Target, a cupin domain-containing protein from Bacteroidota: MHNKASIILGTNKKSVKTKNSEYVFHISSSDTGGEISLYEAIFNKIGKNKNLHYHKVLTETFTVLEGEFYFNLDKEKLILKKNDSIVIPPLIIHGFRAKVPNSKLLIGFTDSPNRDDFFIGLSQIVNGELILNKAEINQFYNKYDQYQINE

Starting binder, a 68-residue minibinder: MKAFDDDDLDEEEAYADLLEEALDNKPKVVEIGEAAGMSEEEIVELYIQYMLQLGDYYGVDISEFFEQ

Backbone model:
Amino acid sequence: MHNKASIILGTNKKSVKTKNSEYVFHISSSDTGGEISLYEAIFNKIGKNKNLHYHKVLTETFTVLEGEFYFNLDKEKLILKKNDSIVIPPLIIHGFRAKVPNSKLLIGFTDSPNRDDFFIGLSQIVNGELILNKAEINQFYNKYDQYQINE
Amino acid sequence: MKAFDDDDLDEEEAYADLLEEALDNKPKVVEIGEAAGMSEEEIVELYIQYMLQLGDYYGVDISEFFEQ
Repeated sequence: MHNKASIILGTNKKSVKTKNSEYVFHISSSDTGGEISLYEAIFNKIGKNKNLHYHKVLTETFTVLEGEFYFNLDKEKLILKKNDSIVIPPLIIHGFRAKVPNSKLLIGFTDSPNRDDFFIGLSQIVNGELILNKAEINQFYNKYDQYQINE
Repeated sequence: MKAFDDDDLDEEEAYADLLEEALDNKPKVVEIGEAAGMSEEEIVELYIQYMLQLGDYYGVDISEFFEQ
């Protein structure tokens, strides 16, 4: 960090939306040179995909702000409720999905340059604004230090 | 087929939700195809590709519906 604090006011925060989700950029990766970023994920519906993945460099944190979430952590299944937190170091396979409608999850990252672009690109993929084949989708995830687990 | 064994997973509901979202986003997909100069047939293939990537995102295997 430099010798000056940054102030990010809540009234003008950026977000990206799909039909069933929203990601609010509380601390953009661009605000900190990718050292820290913090996003609020809002899910209107119960999640259908575990979305199992791992990271090689970054540490990811989660705090449930509203509702409940299923978490997979390696071979364990967990239910996290409001105010529960989990810290996921590199190389740990994990995934989450909303257990109830209108759930909110605070997601933090360390050492993740361009994480803003990950959420922007992901919403474009879901919204049909960016259409990629399987190899290109894997390249997209891998560009942002995310390695998906498929069966 | 990718399947979840969670107690509250409903594959039929997941498929219905996917189709609803894909339909809502169809105008955007068509707009992209038209801007790229695609024929109507190529736009249909583009929309099928979009539905497949949406299925991957939601963990719903819909490829069987397009292989016949």

Everything here about structure or binding comes from computer models; none of it has been measured in a laboratory.

The binder lays two helices against the target. Helix 1 is rich in acids and faces a basic patch: the target's K19, K45, K48, K50, K77 and R97. In the starting model, binder D17 forms salt bridges with K45 and K48, D24 with K19, and D8 with R97. Further along, binder V29 packs on the target's G128 and I131.

Helix 2 covers a greasier surface around target residues L122, I125, V126 and I131. Exposed backbone there also offers hydrogen-bonding groups. Binder Y50 packs here and its side chain bonds to the backbone of V126, while the Q53 side chain reaches the backbone of I125, L130 and L132. Binder L46, Q49, L54 and Y57 fill in around them.

Each variant below is compared with the template, meaning the best design so far.

## K2H + L9H + Q49N

This variant's modelled interaction is much weaker, so the template stays. K2, in the leading loop, has no steady target contact to lose. L9 on helix 1 packs on the target's K48, and Q49 on helix 2 packs on I131 and bonds to the backbone of L132. With the mutations, the model finds no dependable pose, so no new contacts can be read. One possible factor is that asparagine is shorter than glutamine and may not span the same distance.

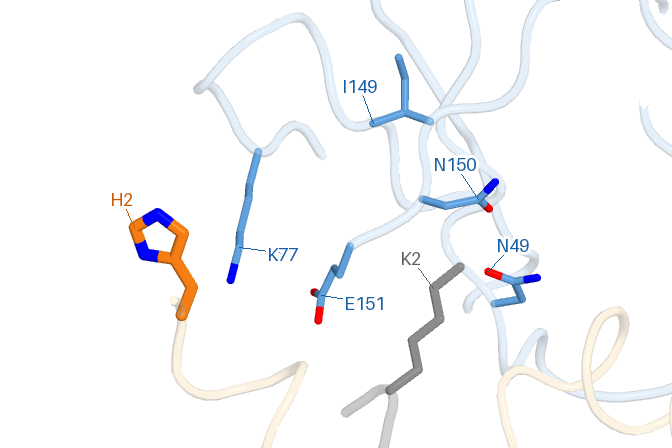
K2H, with the old side chain in gray, the new one in orange and target residues, including N49 and K77, in blue; the variant is laid onto the earlier design's pose. The close-ups each come from a single predicted structure, whose polar contacts are dashed; a bond that most other predictions lack is treated as absent in the text.

## D8Y + E21Y + Y50F

Again the modelled interaction becomes much weaker, and the template is unchanged. On helix 1, D8 gives up its salt bridge with the target's R97 and its hydrogen bond to Y70; Y8 only grazes R97. Y21 does well on paper, keeping K19 and adding V126 and N127. On helix 2, F50 still packs on N127, G128 and I131 but no longer bonds to the backbone of V126. Phenylalanine lacks tyrosine's hydroxyl, which probably explains that lost bond, though not necessarily the whole decline.

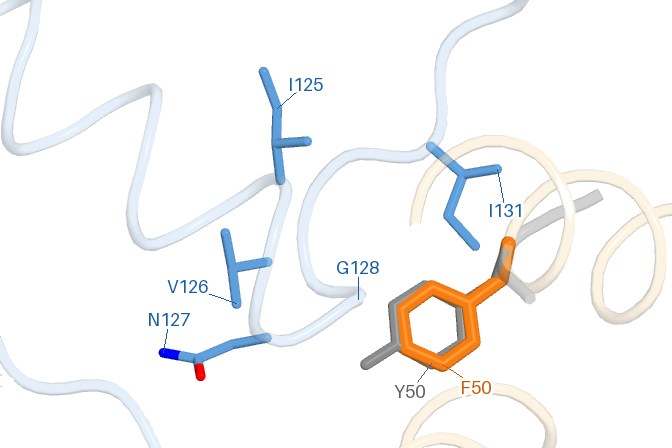
Y50F beside the target's V126, N127, G128 and I131.

## F4L + E21Q + N25E + Y57L

Here the modelled interaction is weaker, and the template carries on. Several contacts actually appear: L4, in the leading loop, packs on the target's Y70 and I79, and Q21 bonds to the backbone of V126. E25 still packs on N127. On helix 2, L57 keeps its own backbone's bond to N49 and packs on I125 and V126, but loses L122. Losing the broad aromatic ring at 57 may cost something, although the four mutations are not separated.

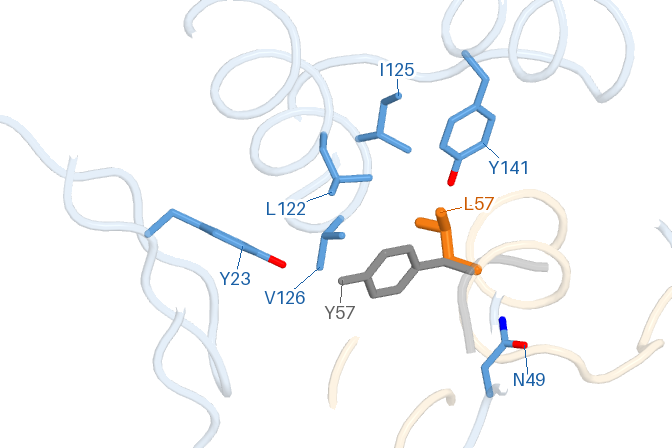
Y57L near the target's N49, L122, I125 and V126.

## D10L + D17E + I32V + E40P

The modelled interaction gets stronger, and this variant becomes the new template. All four mutations are carried forward. Positions 10, 17 and 32 lie on helix 1, and 40 on helix 2. E17 keeps its salt bridge with the target's K48 but loses the one with K45, and binder E20 loses K45 too. V32 still packs on E129, while L10 and P40 have no steady contact. The listed contacts don't explain the gain, and no single mutation can claim it.

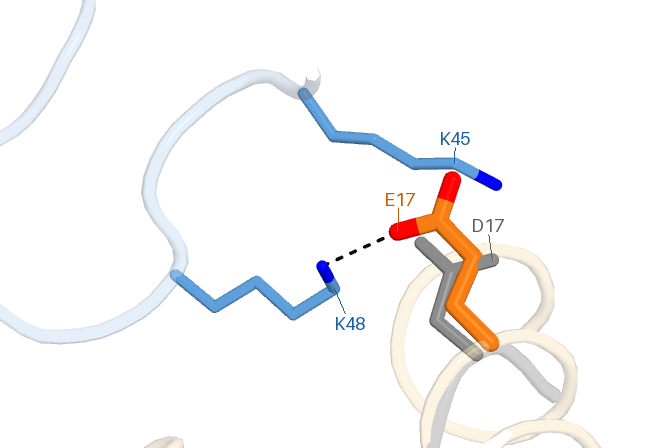
D17E facing the target's K45 and K48.

## L46M + Q53F + L54V

This one is much weaker in the model, so the template holds. All three positions are on helix 2: L46 packs on the target's I131, L54 on V126, and Q53 bonds to the backbone of I125, L130 and L132. The mutated complex has no reliable pose. Phenylalanine is greasy but has no polar group to replace glutamine's hydrogen bonds, a plausible part of the loss.

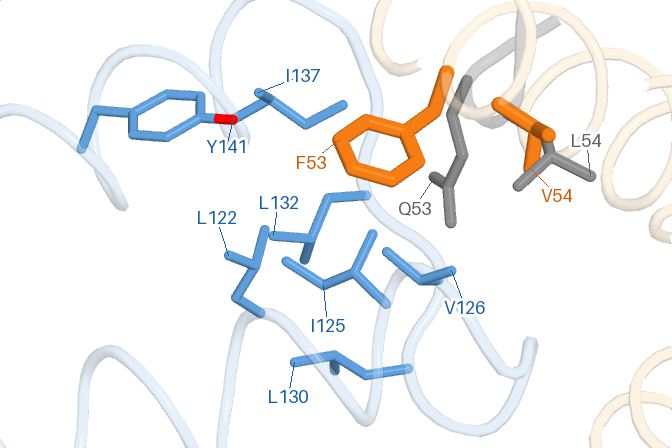
Q53F and L54V near the target's I125, V126, L130 and L132.

## D6Q + D7E + N25F + Y50W

The modelled interaction is much weaker, and the template remains. In the template, D6 and D7 at the start of helix 1 both form salt bridges with the target's K77; D6 also packs on Y70. N25 packs on N127, and Y50 holds the backbone of V126. None of this can be traced in the variant, whose placement is uncertain. Glutamine is neutral, so Q6 could not restore the charge pairing with K77; how much that matters here is unclear.

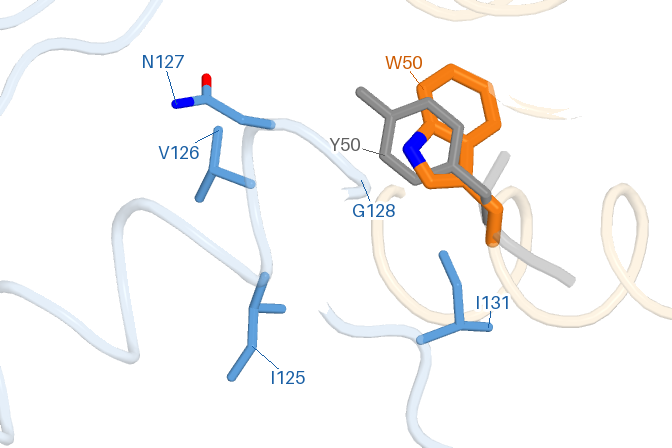
Y50W among the target's V126, N127, G128 and I131.

## D6T + Q49D + Q53M + Y58Q

Much weaker is the modelled result, leaving the template in place. D6 is again stripped of its charge. On helix 2, Q49 and Q53 both bond to the target's backbone in the template, and Y58 packs on K48. The model can't settle the new complex. Methionine has no amide, so M53 would be expected to forfeit the bonds Q53 makes to I125, L130 and L132.

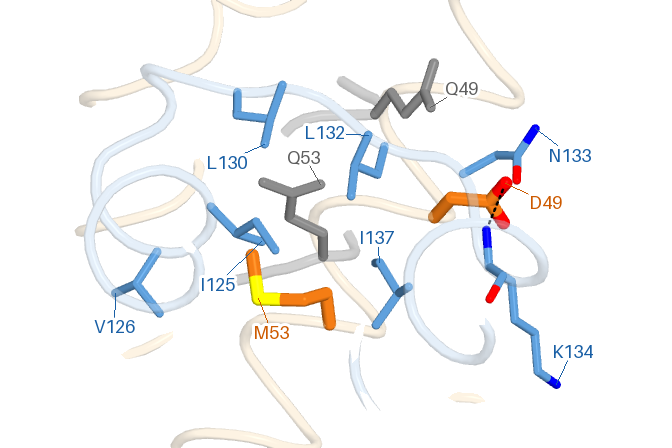
Q53M and Q49D near the target's I125, L130 and L132.

## F4R + E21N + L46Y + Y50K

The modelled interaction weakens greatly, and the template is kept. F4 only brushes the target's Y70, so it has little to lose. E21 packs on K19 and bonds to N20, L46 packs on I131, and Y50 packs on N127, G128 and I131. The variant's pose is too uncertain to show replacements. Lysine swaps an aromatic ring for a flexible charged chain, a likely poor match for the packing Y50 provides.

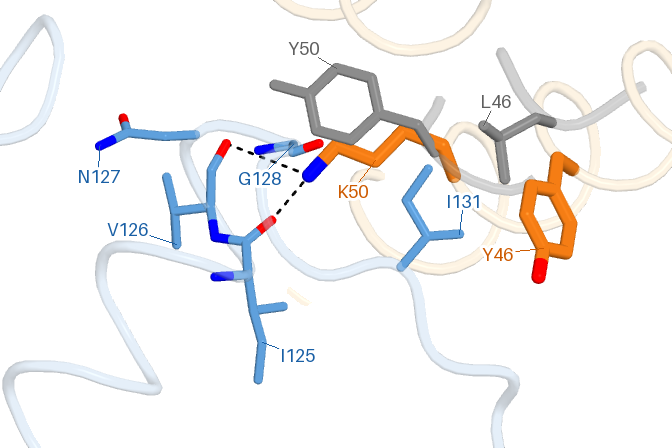
Y50K and L46Y beside the target's V126, N127, G128 and I131.

## A14R + D24E + G59A

This variant comes out weaker in the model, so the template stays. The contact list alone might suggest otherwise: on helix 1, R14 packs on the target's K48 and N49 and bonds to the backbone of K48, and binder D7 gains a salt bridge with K50. But E24 keeps only its packing on K19, without the salt bridge D24 had. A59, in the loop after helix 2, grazes N49 just as glycine did. Placing arginine beside K48 brings two positive charges together, which may offset the added contacts.

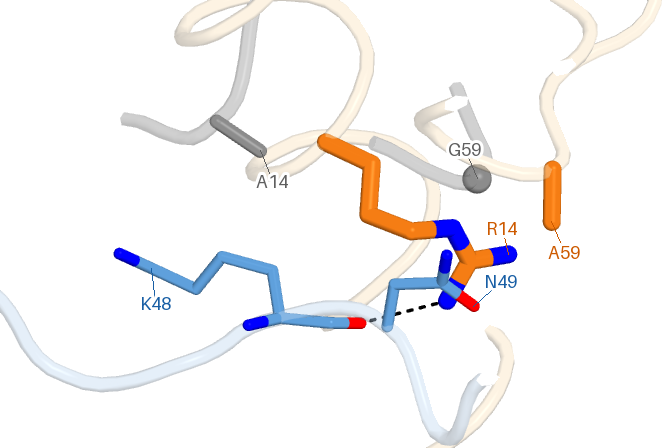
A14R and G59A near the target's K48 and N49.

## N25L + V29N + V32N + Y50V

The modelled interaction is much weaker, and the template doesn't change. Three mutations fall on helix 1, where N25 packs on the target's N127, V29 on G128 and I131, and V32 on E129. The fourth removes the helix 2 tyrosine that bonds to V126. No trustworthy pose emerges. Asparagine is polar, so N29 is probably a poorer partner for I131 than valine.

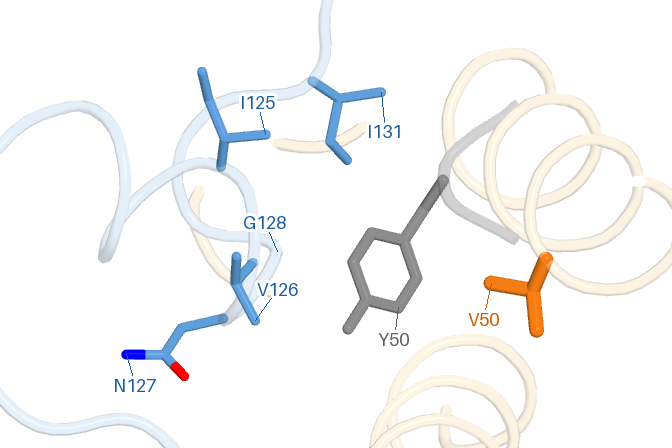
Y50V near the target's V126, N127, G128 and I131, with the variant laid onto the earlier design's pose.

## F4L + K28R + L46M + Y50Q

Once more the modelled interaction is much weaker, and the template survives. K28, on helix 1, packs on the target's E129, and arginine would keep its positive charge. On helix 2, L46 packs on I131, and Y50 combines packing with a bond to the backbone of V126. The new arrangement isn't resolved with any certainty. Glutamine can hydrogen-bond but has no aromatic ring, so Q50 may supply only part of what tyrosine does.

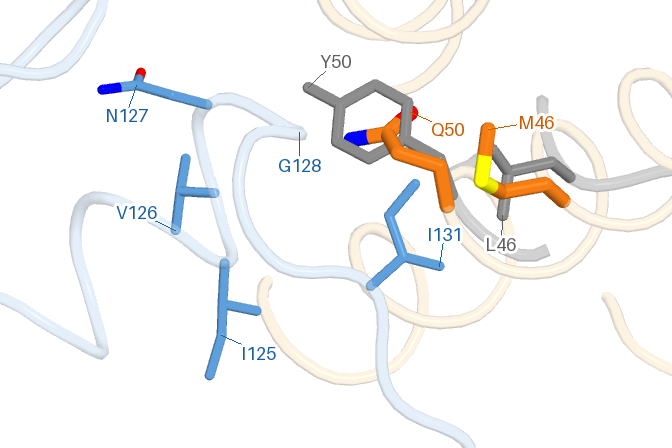
Y50Q and L46M around the target's V126, G128 and I131.

## E17D + E21T + K28T

The modelled interaction is essentially unchanged, so the template is retained. All three mutations are on helix 1. D17 forms salt bridges with the target's K45 and K48, where E17 had only K48. T21 gives up K19 and N20 and merely grazes V126, while T28 still packs on E129. Elsewhere, binder E20 gains salt bridges with K19 and K45, and D56 gains one with K134. These new charge pairs may balance what is lost at 21.

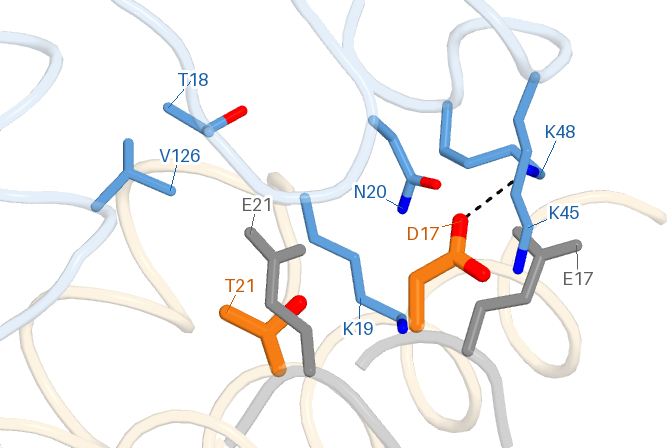
E17D and E21T near the target's K19, N20, K45 and K48.

## E12A + Y15L + V60L

The modelled interaction gets stronger, and this becomes the template, with all three mutations carried forward. Positions 12 and 15 are on helix 1 and 60 is in the loop after helix 2; none has a steady target contact before or after. Nearby, binder D7 gains a salt bridge with the target's K50, and L10 now packs on K48 and R97. E20 loses its packing on K19, and E21 its bond to N20. Why the prediction improves isn't clear from these contacts.

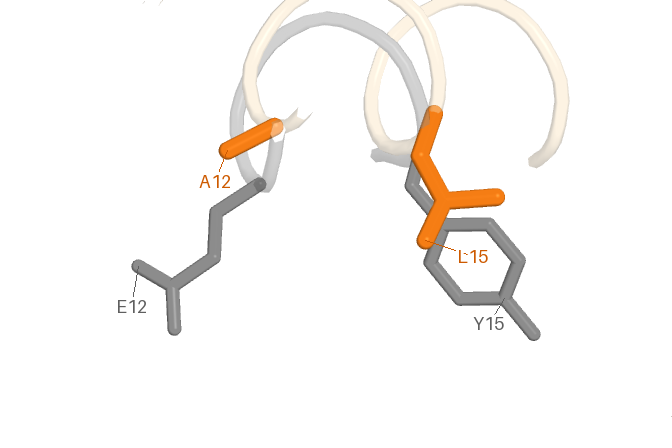
E12A and Y15L, with the old binder laid onto the new pose and no target residue close enough to be drawn.

## A14M + Q53Y + Y57T + Y58W

In the model this variant is much weaker, so the template stands. A14 on helix 1 and Y58 on helix 2 both pack on the target's K48. Q53 bonds to the backbone of I125, L130 and L132, and Y57 packs on L122 and V126. The mutated binder has no well-defined placement. Threonine is far smaller than tyrosine and probably can't cover the same greasy surface at 57.

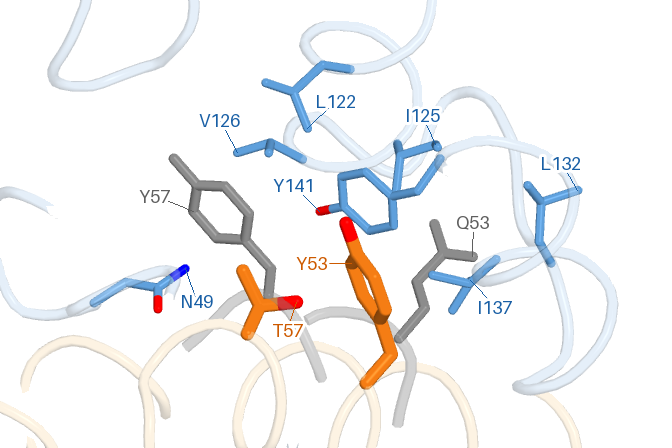
Q53Y and Y57T near the target's N49, L122, I125 and V126.

## E21D + K28E + V32I

The modelled interaction is much weaker, and the template is kept. These helix 1 positions meet the target's K19 (E21) and E129 (K28), with V32 just touching G128 and E129. The variant's contacts can't be read with confidence. E28 would set a negative charge against the target's own negative E129, a likely source of repulsion, whereas the neutral T28 seen earlier would not.

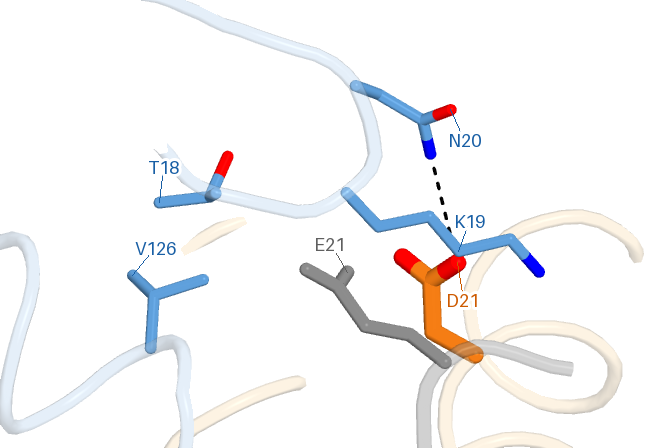
E21D near the target's T18, K19, N20 and V126.

## D7E + E21I + L54Y + D56H

The result is a much weaker modelled interaction, and the template persists. D7 pairs with the target's K50 and E21 packs on K19, both from helix 1. On helix 2, L54 packs on V126, and D56 forms a salt bridge with K134 while packing on I137. The model offers no firm pose for the variant. Histidine lacks aspartate's negative charge, so H56 would be expected to lose the attraction to K134.

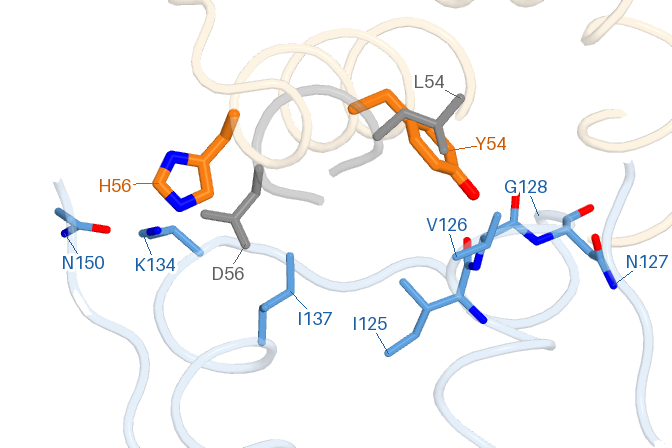
D56H and L54Y near the target's V126, K134 and I137, with the variant laid onto the earlier design's pose.

## A14L + E21R + V32I + Y58R

The modelled interaction is much weaker, and the template is not replaced. A14 and Y58 pack on the target's K48 from different helices, and E21 packs on K19. With the mutations, their positions can't be assigned reliably. R21 and R58 would both bring positive charge towards lysines, so repulsion is a reasonable suspect.

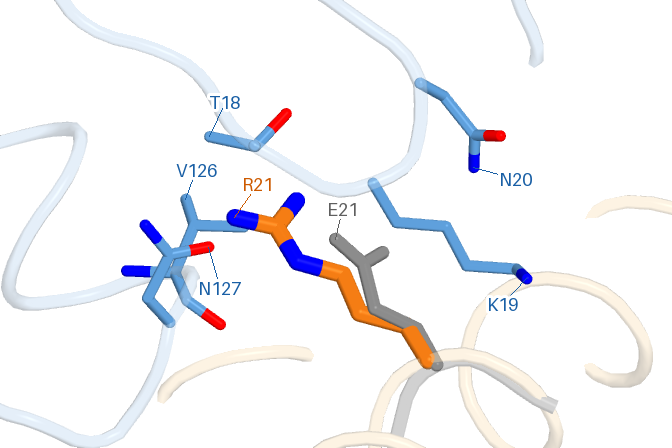
E21R near the target's K19, N20, V126 and N127, with the variant laid onto the earlier design's pose.

## The final design

The best design overall is the template from E12A + Y15L + V60L, which also carries D10L + D17E + I32V + E40P. Its modelled interaction is much stronger than the starting binder's: MKAFDDDDLLEAEALAELLEEALDNKPKVVEVGEAAGMSPEEIVELYIQYMLQLGDYYGLDISEFFEQ

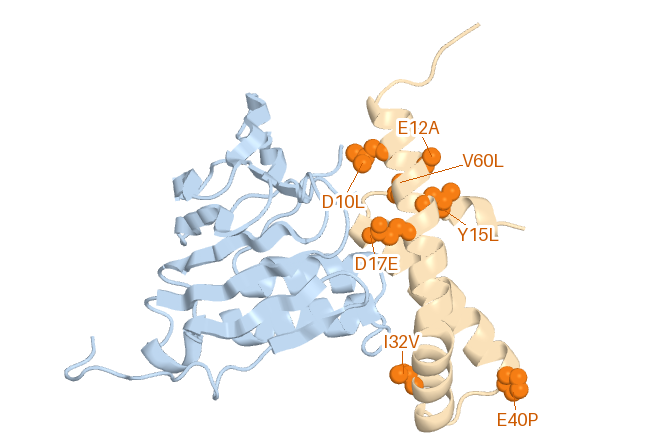
The whole final complex, with the target in pale blue, the binder in pale orange and the side chains that differ from the start as orange spheres.

## What this target wants from a binder

The predictions favor an acidic helix 1 against the target's lysines. In the final model, binder D7 pairs with K50, E17 with K48, E20 with K45 and D24 with K19. Either acid serves at 17. Position 21 is less strict, since threonine appears in a variant that holds level, but arginine there is a risk. Keep 14 small: arginine, methionine and leucine all appear only in weaker variants. At 28, lysine suits E129 and threonine is tolerated in one combination; avoid an acid.

On helix 2, the predictions favor keeping Y50, which offers both a ring and a hydroxyl, and Q53, whose amide meets exposed backbone. Every replacement tried at either position falls in a much weaker variant. L46, L54 and Y57 supply greasy packing, Q49 packs on I131, and D56 answers K134. These are sensible residues to preserve, but their mutations always came in groups, so no position's own effect is proven.

Finally, both improvements include mutations without direct target contact. Such positions deserve exploration, even when the contacts can't say why they help.